# Fitting a nanobody to a site of charges and aromatic rings

A surface that mixes charged side chains with aromatic rings asks two things of a binder. The rings offer greasy patches to cover, while any charge that loses its water needs a polar partner in exchange. Here that surface belongs to a TIGR04076 family protein from an unclassified Candidatus Bathyarchaeota archaeon, and the binder is a 121-residue nanobody. Nothing here comes from an assay: all structures and binding effects are a model's predictions.

The target, possibly one domain of a larger protein: MKSYKLIGKIVKVEGECVARHHIGEEFDLTLYSEKADKFPRTPNVCGFLYNAIFPYLVALQFGGVFSWEKDKDKFLAGCPDNYKVVIEIRRVRT

The starting nanobody: EVQLVESGGGTVQPGGSLRLSCEVSGTSLKIISMGWDRQAPGKQRELVATIRPDGSTNYADSVKGRFAISRDKDKNTVYLEMNNLKPEDTAVYYCDVLLLVGPPGLVVHSWGQGTQVTVSS

Folding the sequences together gives this model.
């Protein structure tokens, strides 16, 4: 099984984010590493955003693709606060 | 697939006005937000203005009170009225749209090829 790192990046913020995210912030969102003895802990990201994207992180981590994306190694999501924050998540082979 | 066609750019003297238009077509996806970004030479792209289906708007501080974003009633065209233009407003202006895709929370972000606005001193 291929090993992937997941990297999240805030790419759009419309107005004010109460969690104070800003464009350019990056997060290691990796859920699983075959070579590691332990699961990673959650990064410092808005809990509501993290909860909303988690199912898609699982899909991306384990080989899923998002058919509307030209780049099959990514997806974009908007936060539950009316999509004010947009995060891009990419998988990168390790 | 979604297409965005910008028009209305050009060259104007300081204090002048321009009206940018953007026609959005080729999609049946729900529009979350429409807007304008700009990029001046040697600078990062910045958000200028957004408008949502409920009519709410958001503006960058640098353009607040001078620029006005609007859309027509059928929601397929967005406009940016730019008044009291300054040399620092010189940039390529990009129309963009944020679209809702099927799974909850997932989006597509698309933008056009841009239109040049030049404010000559």
């Amino acid at each position: 099984m291929k090993s992937y790192k997941l990297i999240g990046k805030i790419v759009k913020v419309e107005g004010e984010c109460v969690a104070r995210h800003h464009i350019g912030e990056e997060f290691d969102l990796t859920l699983y590493s075959e070579k590691a003895d332990k699961f990673p802990r959650t990064p410092n990201v808005c809990g509501f955003l993290y909860n909303a994207i988690f199912p898609y992180l699982v899909a991306l981590q384990f080989g899923g693709v998002f058919s509307w994306e030209k780049d099959k190694d990514k997806f974009l999501a908007g936060c539950p606060d009316n999509y004010k924050v947009v995060i891009e998540i990419r998988r990168v082979r390790t | 697939e979604v297409q965005l066609v910008e028009s209305g750019g050009g060259t104007v003297q300081p204090g002048g006005s321009l009206r940018l238009s953007c026609e959005v077509s080729g999609t049946s996806l729900k529009i979350i937000s429409m807007g304008w970004d700009r990029q001046a030479p040697g600078k990062q792209r910045e958000l200028v203005a957004t408008i949502r289906p409920d009519g709410s708007t958001n503006y960058a501080d640098s353009v607040k009170g001078r620029f006005a974003i609007s859309r027509d009633k059928d929601k397929n065209t967005v406009y940016l009225e730019m008044n009291n233009l300054k040399p620092e407003d010189t940039a390529v202006y990009y129309c963009d749209v944020l679209l809702l895709v099927g799974p909850p929370g997932l989006v597509v972000h698309s933008w056009g090829q841009g239109t040049q606005v030049t404010v000559s001193s």

Numbering runs sequentially along each chain, with no antibody scheme. The nanobody's CDR3 loop lies across target Y56, F66, W68 and F75, and its backbone pairs with target L76 and G78. Nearby, polar binder residues meet target K12 and E14. A script picks the replacements, always in the nanobody, and each design is compared with the parent sequence, the best one so far.

## 1. What do P103I and L106I do in CDR3?

P103 rests on target Y56 and W68, while L106 touches both, plus F66, F75 and A77. The design ranks worse. I103 keeps proline's partners, but I106 loses F66 and A77, and binder V101 leaves W68. Isoleucine branches closer to the backbone than leucine, which may fit this aromatic cluster less well.

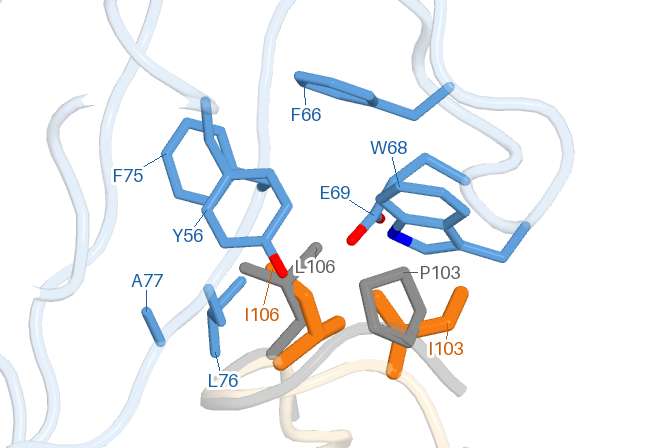
L106I and P103I near target Y56, F66, W68 and F75, with old side chains gray, new ones orange and target residues blue. These views use one predicted model apiece and draw its polar contacts as dashes; the description keeps to bonds found in a majority of the models.

## 2. What comes of shortening two side chains with R52S and V101A?

R52, in CDR2, forms a salt bridge with target E14 and hydrogen bonds with target N82; V101 leans on target W68. The pair is predicted to weaken binding greatly, and no reliable pose emerges. Serine has neither arginine's charge nor its reach, a plausible cause, though the smaller A101 may contribute.

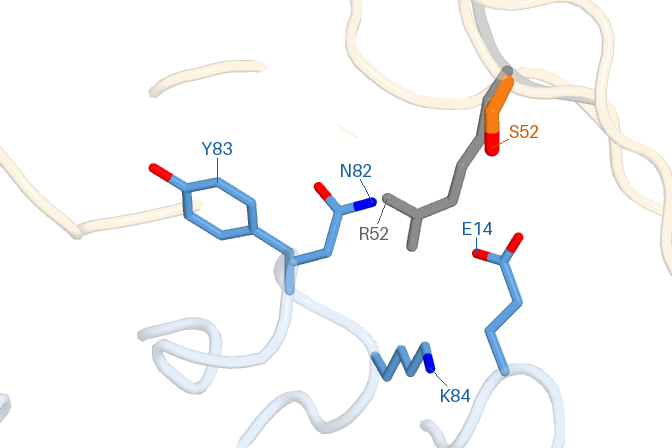
R52S overlaid on the parent's pose, near target E14 and N82.

## 3. How do L106Y and V107R affect the middle of the interface?

L106 sits in the aromatic cluster. V107 pairs its backbone with target L76 and contacts L76, A77 and Y83. This is a far poorer predicted binder, with no trustworthy placement. Tyrosine may crowd the cluster, and arginine brings a charge to a largely nonpolar patch.

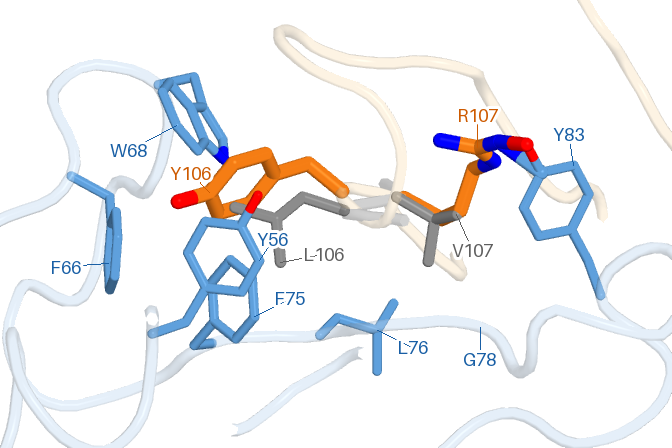
L106Y and V107R near target Y56, W68, F75, L76 and Y83.

## 4. What if L106Y comes with T50A?

T50, in CDR2, hydrogen bonds to target E14, and L106 lies among the target's rings. The combination is expected to hurt badly and again leaves the pose uncertain. The recurring tyrosine is a suspect, but alanine also removes a hydroxyl that serves E14.

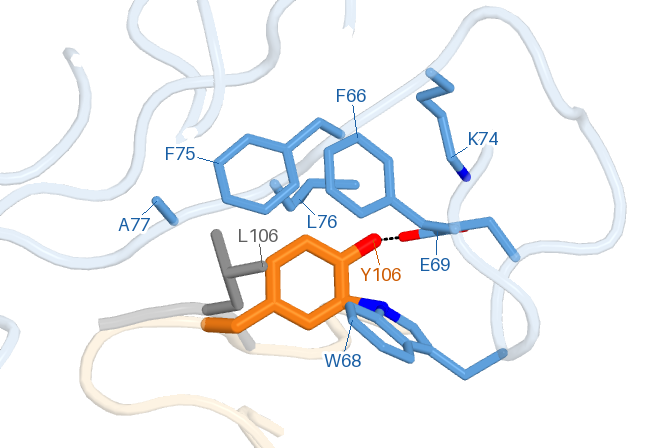
L106Y near target F66, W68 and F75.

## 5. What happens with rings at R52Y and G105F?

R52 pairs with target E14 and N82, while G105 makes a backbone hydrogen bond to target G78. The design ranks far worse, and the model cannot place it with confidence. Tyrosine cannot preserve the salt bridge, which could be explanation enough, so this says little about phenylalanine at 105.

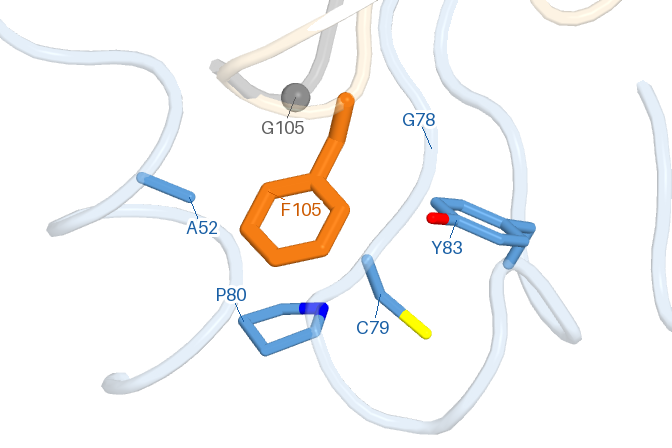
G105F near target A52, G78, P80 and Y83.

## 6. How does the site respond to S33A and L106R?

S33, in CDR1, hydrogen bonds to target E14; L106 fills the aromatic cluster. Together the replacements are predicted to diminish binding sharply. A33 only grazes E14. R106 gains a salt bridge with target E69 but gives up Y56, F66 and A77, and binder V101 loses W68. An exposed ion pair probably cannot repay so much lost packing.

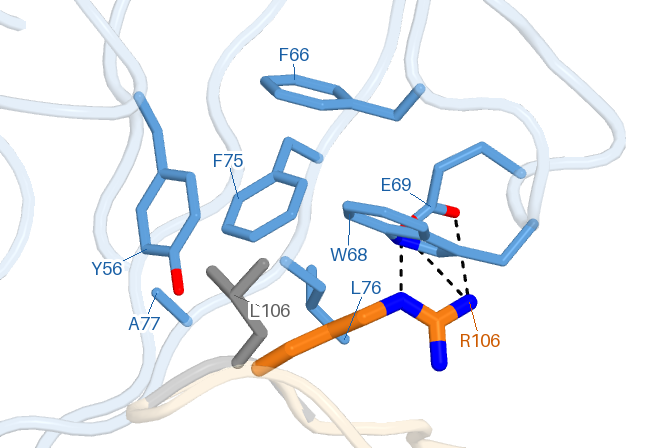
L106R near target W68, E69 and F75.

## 7. What changes with the amides of R52Q and D96Q?

R52 makes a salt bridge with target E14, and D96, in CDR3, makes one with target K12. The result is a much poorer predicted binder without a dependable pose. Glutamine can hydrogen bond but is neutral, suggesting that at least one of these charges matters.

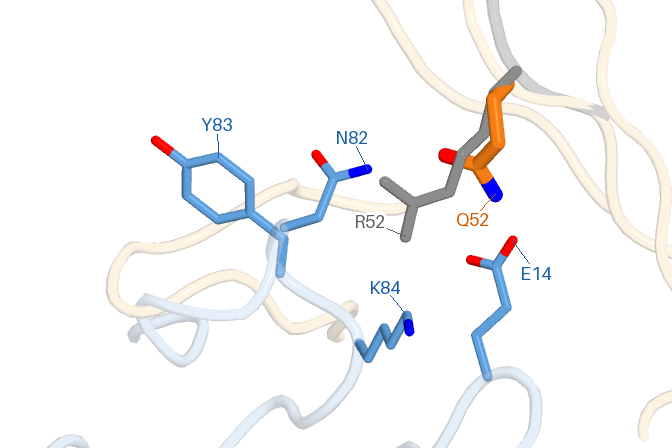
R52Q overlaid on the parent's pose, near target E14 and N82.

## 8. Where do S33T and G105D lead?

S33 offers its hydroxyl to target E14, and G105 lies against the backbone of target G78. The design ranks far below the parent sequence, its pose unresolved. Aspartate may be stranded without a positive partner, though threonine's extra methyl could also disturb the region around E14.

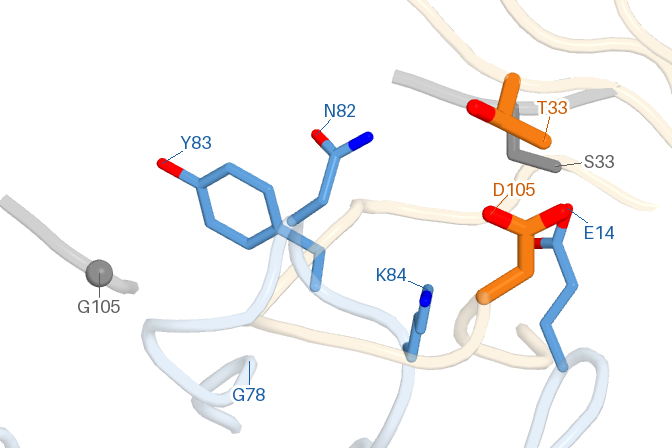
G105D and S33T overlaid on the parent's pose, near target E14, G78 and Y83.

## 9. What do P103I and G105F do together?

P103 contacts target Y56 and W68; G105 holds target G78 through its backbone alone. This pair is predicted to strengthen binding, and it becomes the parent sequence.

I103 keeps the same partners. F105 retains the G78 bond, settles against target A52 and P80, and adds a backbone hydrogen bond to target Y83, although binder L106 loses A77. The ring probably covers surface that glycine leaves bare. Both replacements appear in earlier, poorer designs, which suggests their companions there were the problem.

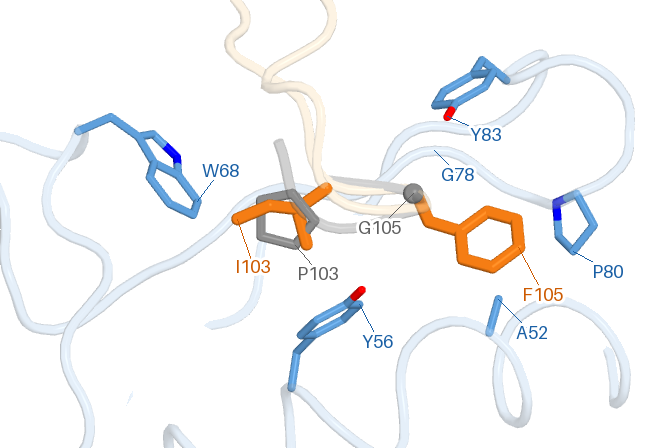
G105F and P103I near target A52, Y56, W68, P80 and Y83.

## 10. How does CDR3 take L106N and V107F?

L106 now touches target Y56, F66, W68 and F75, while V107 lies along target L76, A77 and Y83. The replacements are expected to hurt severely, and no convincing complex forms. Asparagine puts a polar amide among rings, and phenylalanine may be too bulky where the backbones pair.

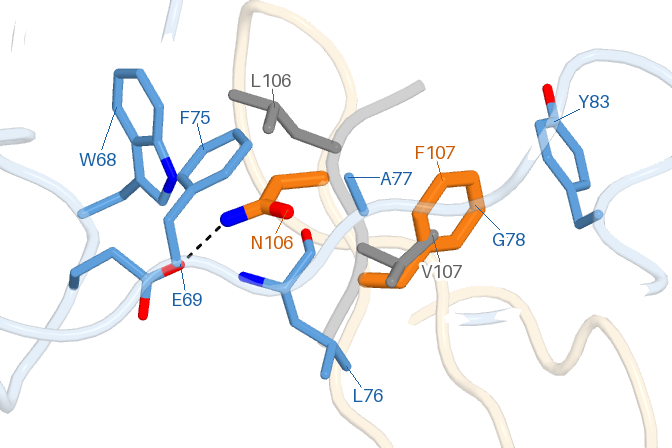
V107F and L106N near target W68, F75, L76 and Y83.

## 11. What does the added bulk of L100W and V108I do?

In CDR3, L100 rests on target Y83, and V108 now scarcely reaches target W68. The design ranks better, and both replacements carry forward. W100 lies against Y83 and hydrogen bonds to it, while I108 makes proper contact with W68. Tryptophan offers both a broad face and an NH donor, and isoleucine adds reach, so either could explain the gain.

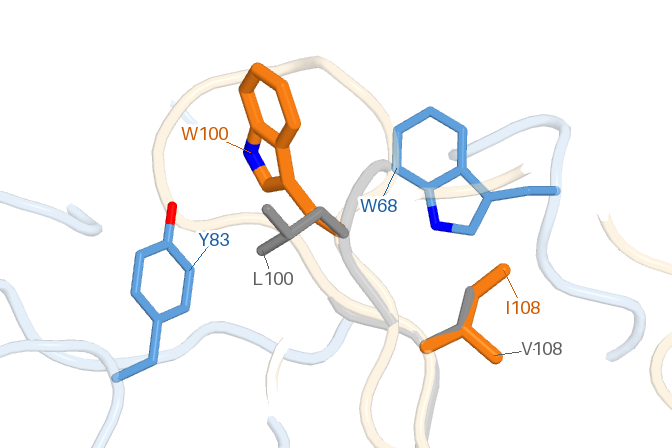
L100W and V108I near target W68 and Y83.

## 12. What follows from N58Y and H109L?

N58, in CDR2, brushes target E14 and G15; H109, in CDR3, lies against target K12. Predicted binding is about the same, so the parent sequence stays. Y58 covers E14 and G15, L109 keeps K12, and framework residue L47 reaches K12 and E14. Binder S33 switches its hydrogen bond from E14 to K12. The gains may be offset by this rearrangement.

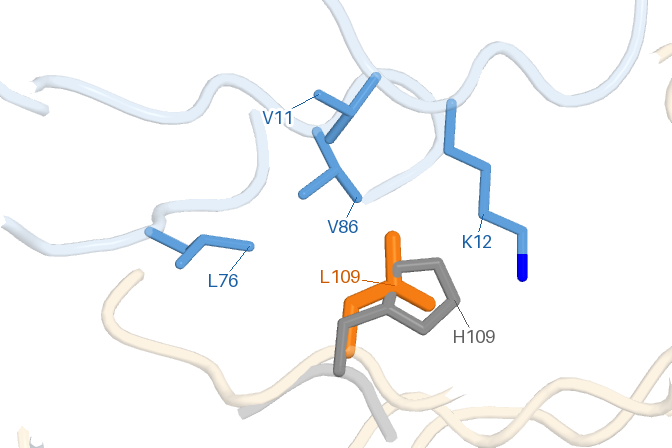
H109L near target V11, K12, L76 and V86.

## 13. What is the effect of S33V and F105P?

S33 hydrogen bonds to target E14. F105 covers target A52 and P80, with backbone bonds to G78 and Y83. The pair is predicted to weaken binding substantially. V33 has no hydroxyl and hardly meets E14. P105 touches A52, Y56 and A77 and keeps the G78 bond, but loses P80 and Y83. Binder W100 also leaves Y83, suggesting that proline reshapes the loop.

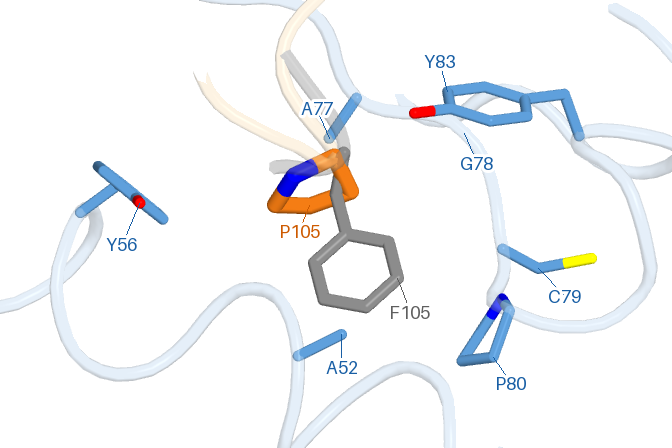
F105P near target A52, Y56, G78, P80 and Y83.

## 14. What if W100L and V101Y move a ring along the loop?

W100 packs against and hydrogen bonds to target Y83, while V101 touches target W68. The design ranks far worse. L100 and Y101 still reach those partners, but both W100's and binder F105's hydrogen bonds to Y83 vanish, as does binder I108's contact with W68. Beyond the loss of tryptophan, the bulky tyrosine may displace its neighbours.

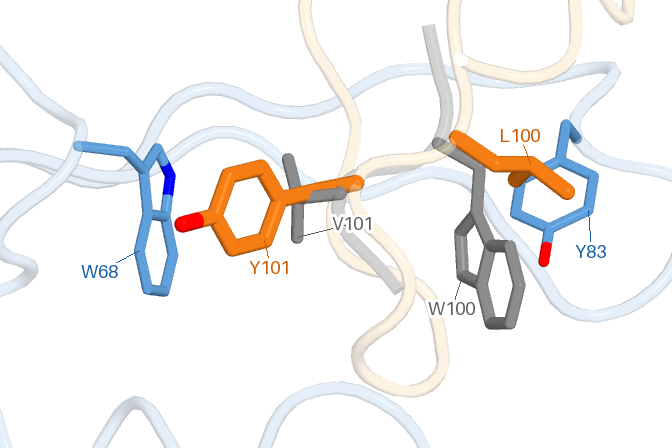
W100L and V101Y near target W68 and Y83.

## 15. How do N58S and L106F compare with the parent sequence?

N58 skims target E14 and G15, and L106 nestles in the aromatic cluster. They make a far poorer predicted binder. F106 touches the same rings as leucine and S58 contacts E14, but binder S33 and T50 lose their hydrogen bonds to E14. A larger residue at 106 might shift the whole nanobody, though the contacts cannot separate that from an effect of S58.

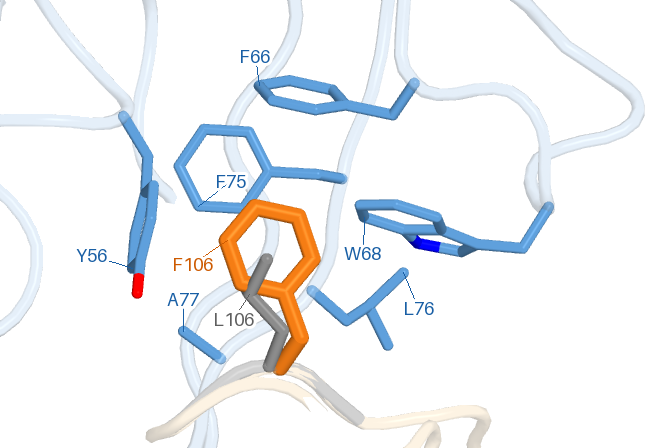
L106F near target Y56, F66, W68 and F75.

## 16. What happens when R52Q meets V107D?

R52 engages target E14 and N82; V107 rests on target L76, A77 and Y83. The combination is expected to hurt greatly, and the pose becomes unreliable. It removes a paired charge and adds one on nonpolar surface, and either could be costly.

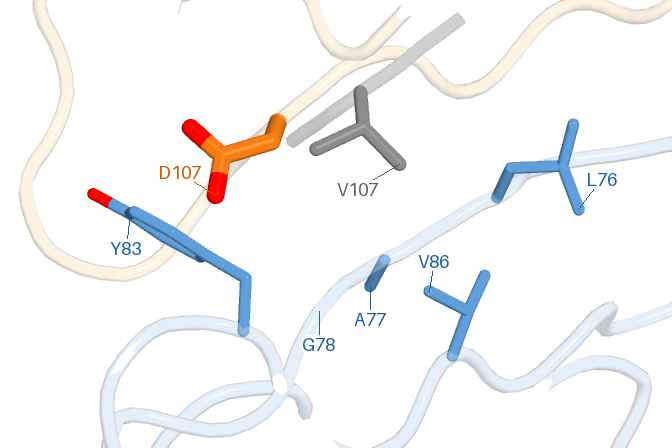
V107D near target L76, A77 and Y83.

## 17. What does L29Y do alongside H109L?

L29, in CDR1, has no consistent target contact, and H109 lies against target K12. The pair is predicted to boost binding and joins the parent sequence. Y29 only brushes target W68. L109 and binder L47 both contact K12, plausibly along its hydrocarbon stem, while binder S33 trades E14 for K12. H109L with N58Y made no clear difference, so Y29 may matter, but its faint contact does not explain how.

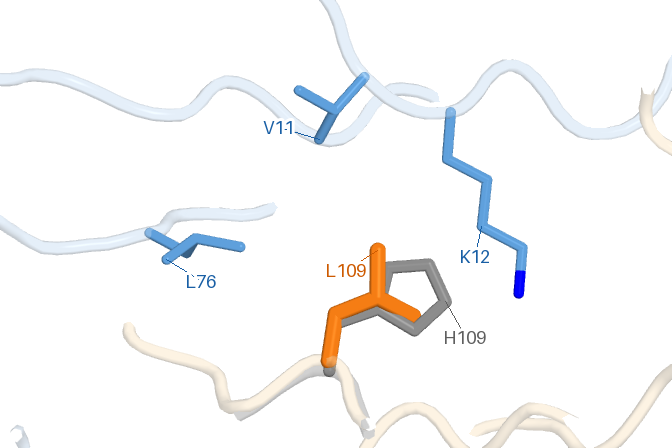
H109L near target V11, K12 and L76.

## 18. What do S33F and I108Q bring?

S33 now hydrogen bonds to target K12, and I108 leans on target W68. The design ranks about level with the parent sequence, which is kept. F33 lies against K12 and E14, and binder D37 gains a salt bridge with K12, but Q108 barely reaches W68. These changes may cancel out.

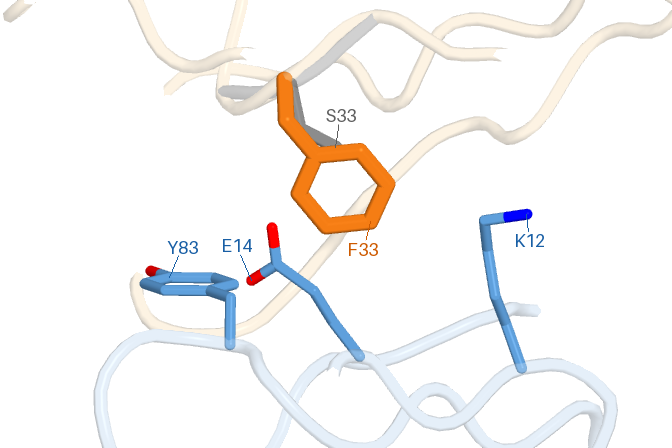
S33F near target K12, E14 and Y83.

## What this target wants

The best design is number 17, which carries L29Y, L100W, P103I, G105F, V108I and H109L. It ranks far better than the start and has a confidently predicted interface.

Its sequence: EVQLVESGGGTVQPGGSLRLSCEVSGTSYKIISMGWDRQAPGKQRELVATIRPDGSTNYADSVKGRFAISRDKDKNTVYLEMNNLKPEDTAVYYCDVLLWVGIPFLVILSWGQGTQVTVSS

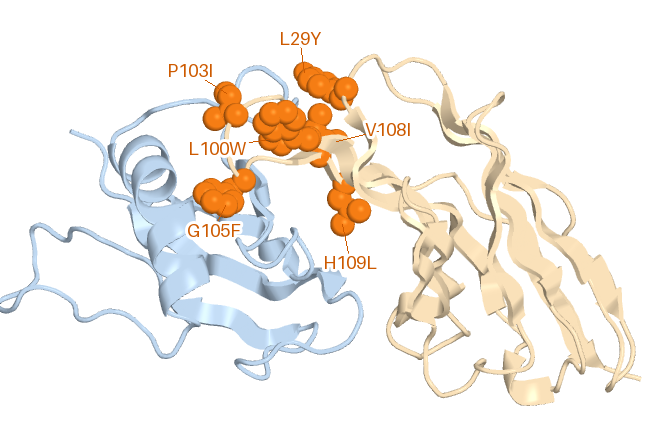
The final complex, with the target pale blue, the binder pale orange and side chains that differ from the start as orange spheres.

Because replacements come in pairs, lessons about single positions are inferences. The predictions favor a hydrophobic CDR3 with leucine at 106, among target Y56, F66, W68 and F75, and compact valine at 107, beside target L76. Every design that changes either ranks worse. Large rings are favored elsewhere: phenylalanine at 105 over target A52 and P80, and tryptophan at 100 against target Y83. Aliphatic residues at 101, 103 and 108 suit the surface around target W68.

On the charged side, the predictions favor R52 and T50 facing target E14, with D96 and the nonpolar L109 at target K12. Position 33 is less settled, since serine can switch partners and a design with phenylalanine holds level. They argue against removing R52's charge, putting polar or bulky side chains at 106 and 107, or placing aspartate or proline at 105.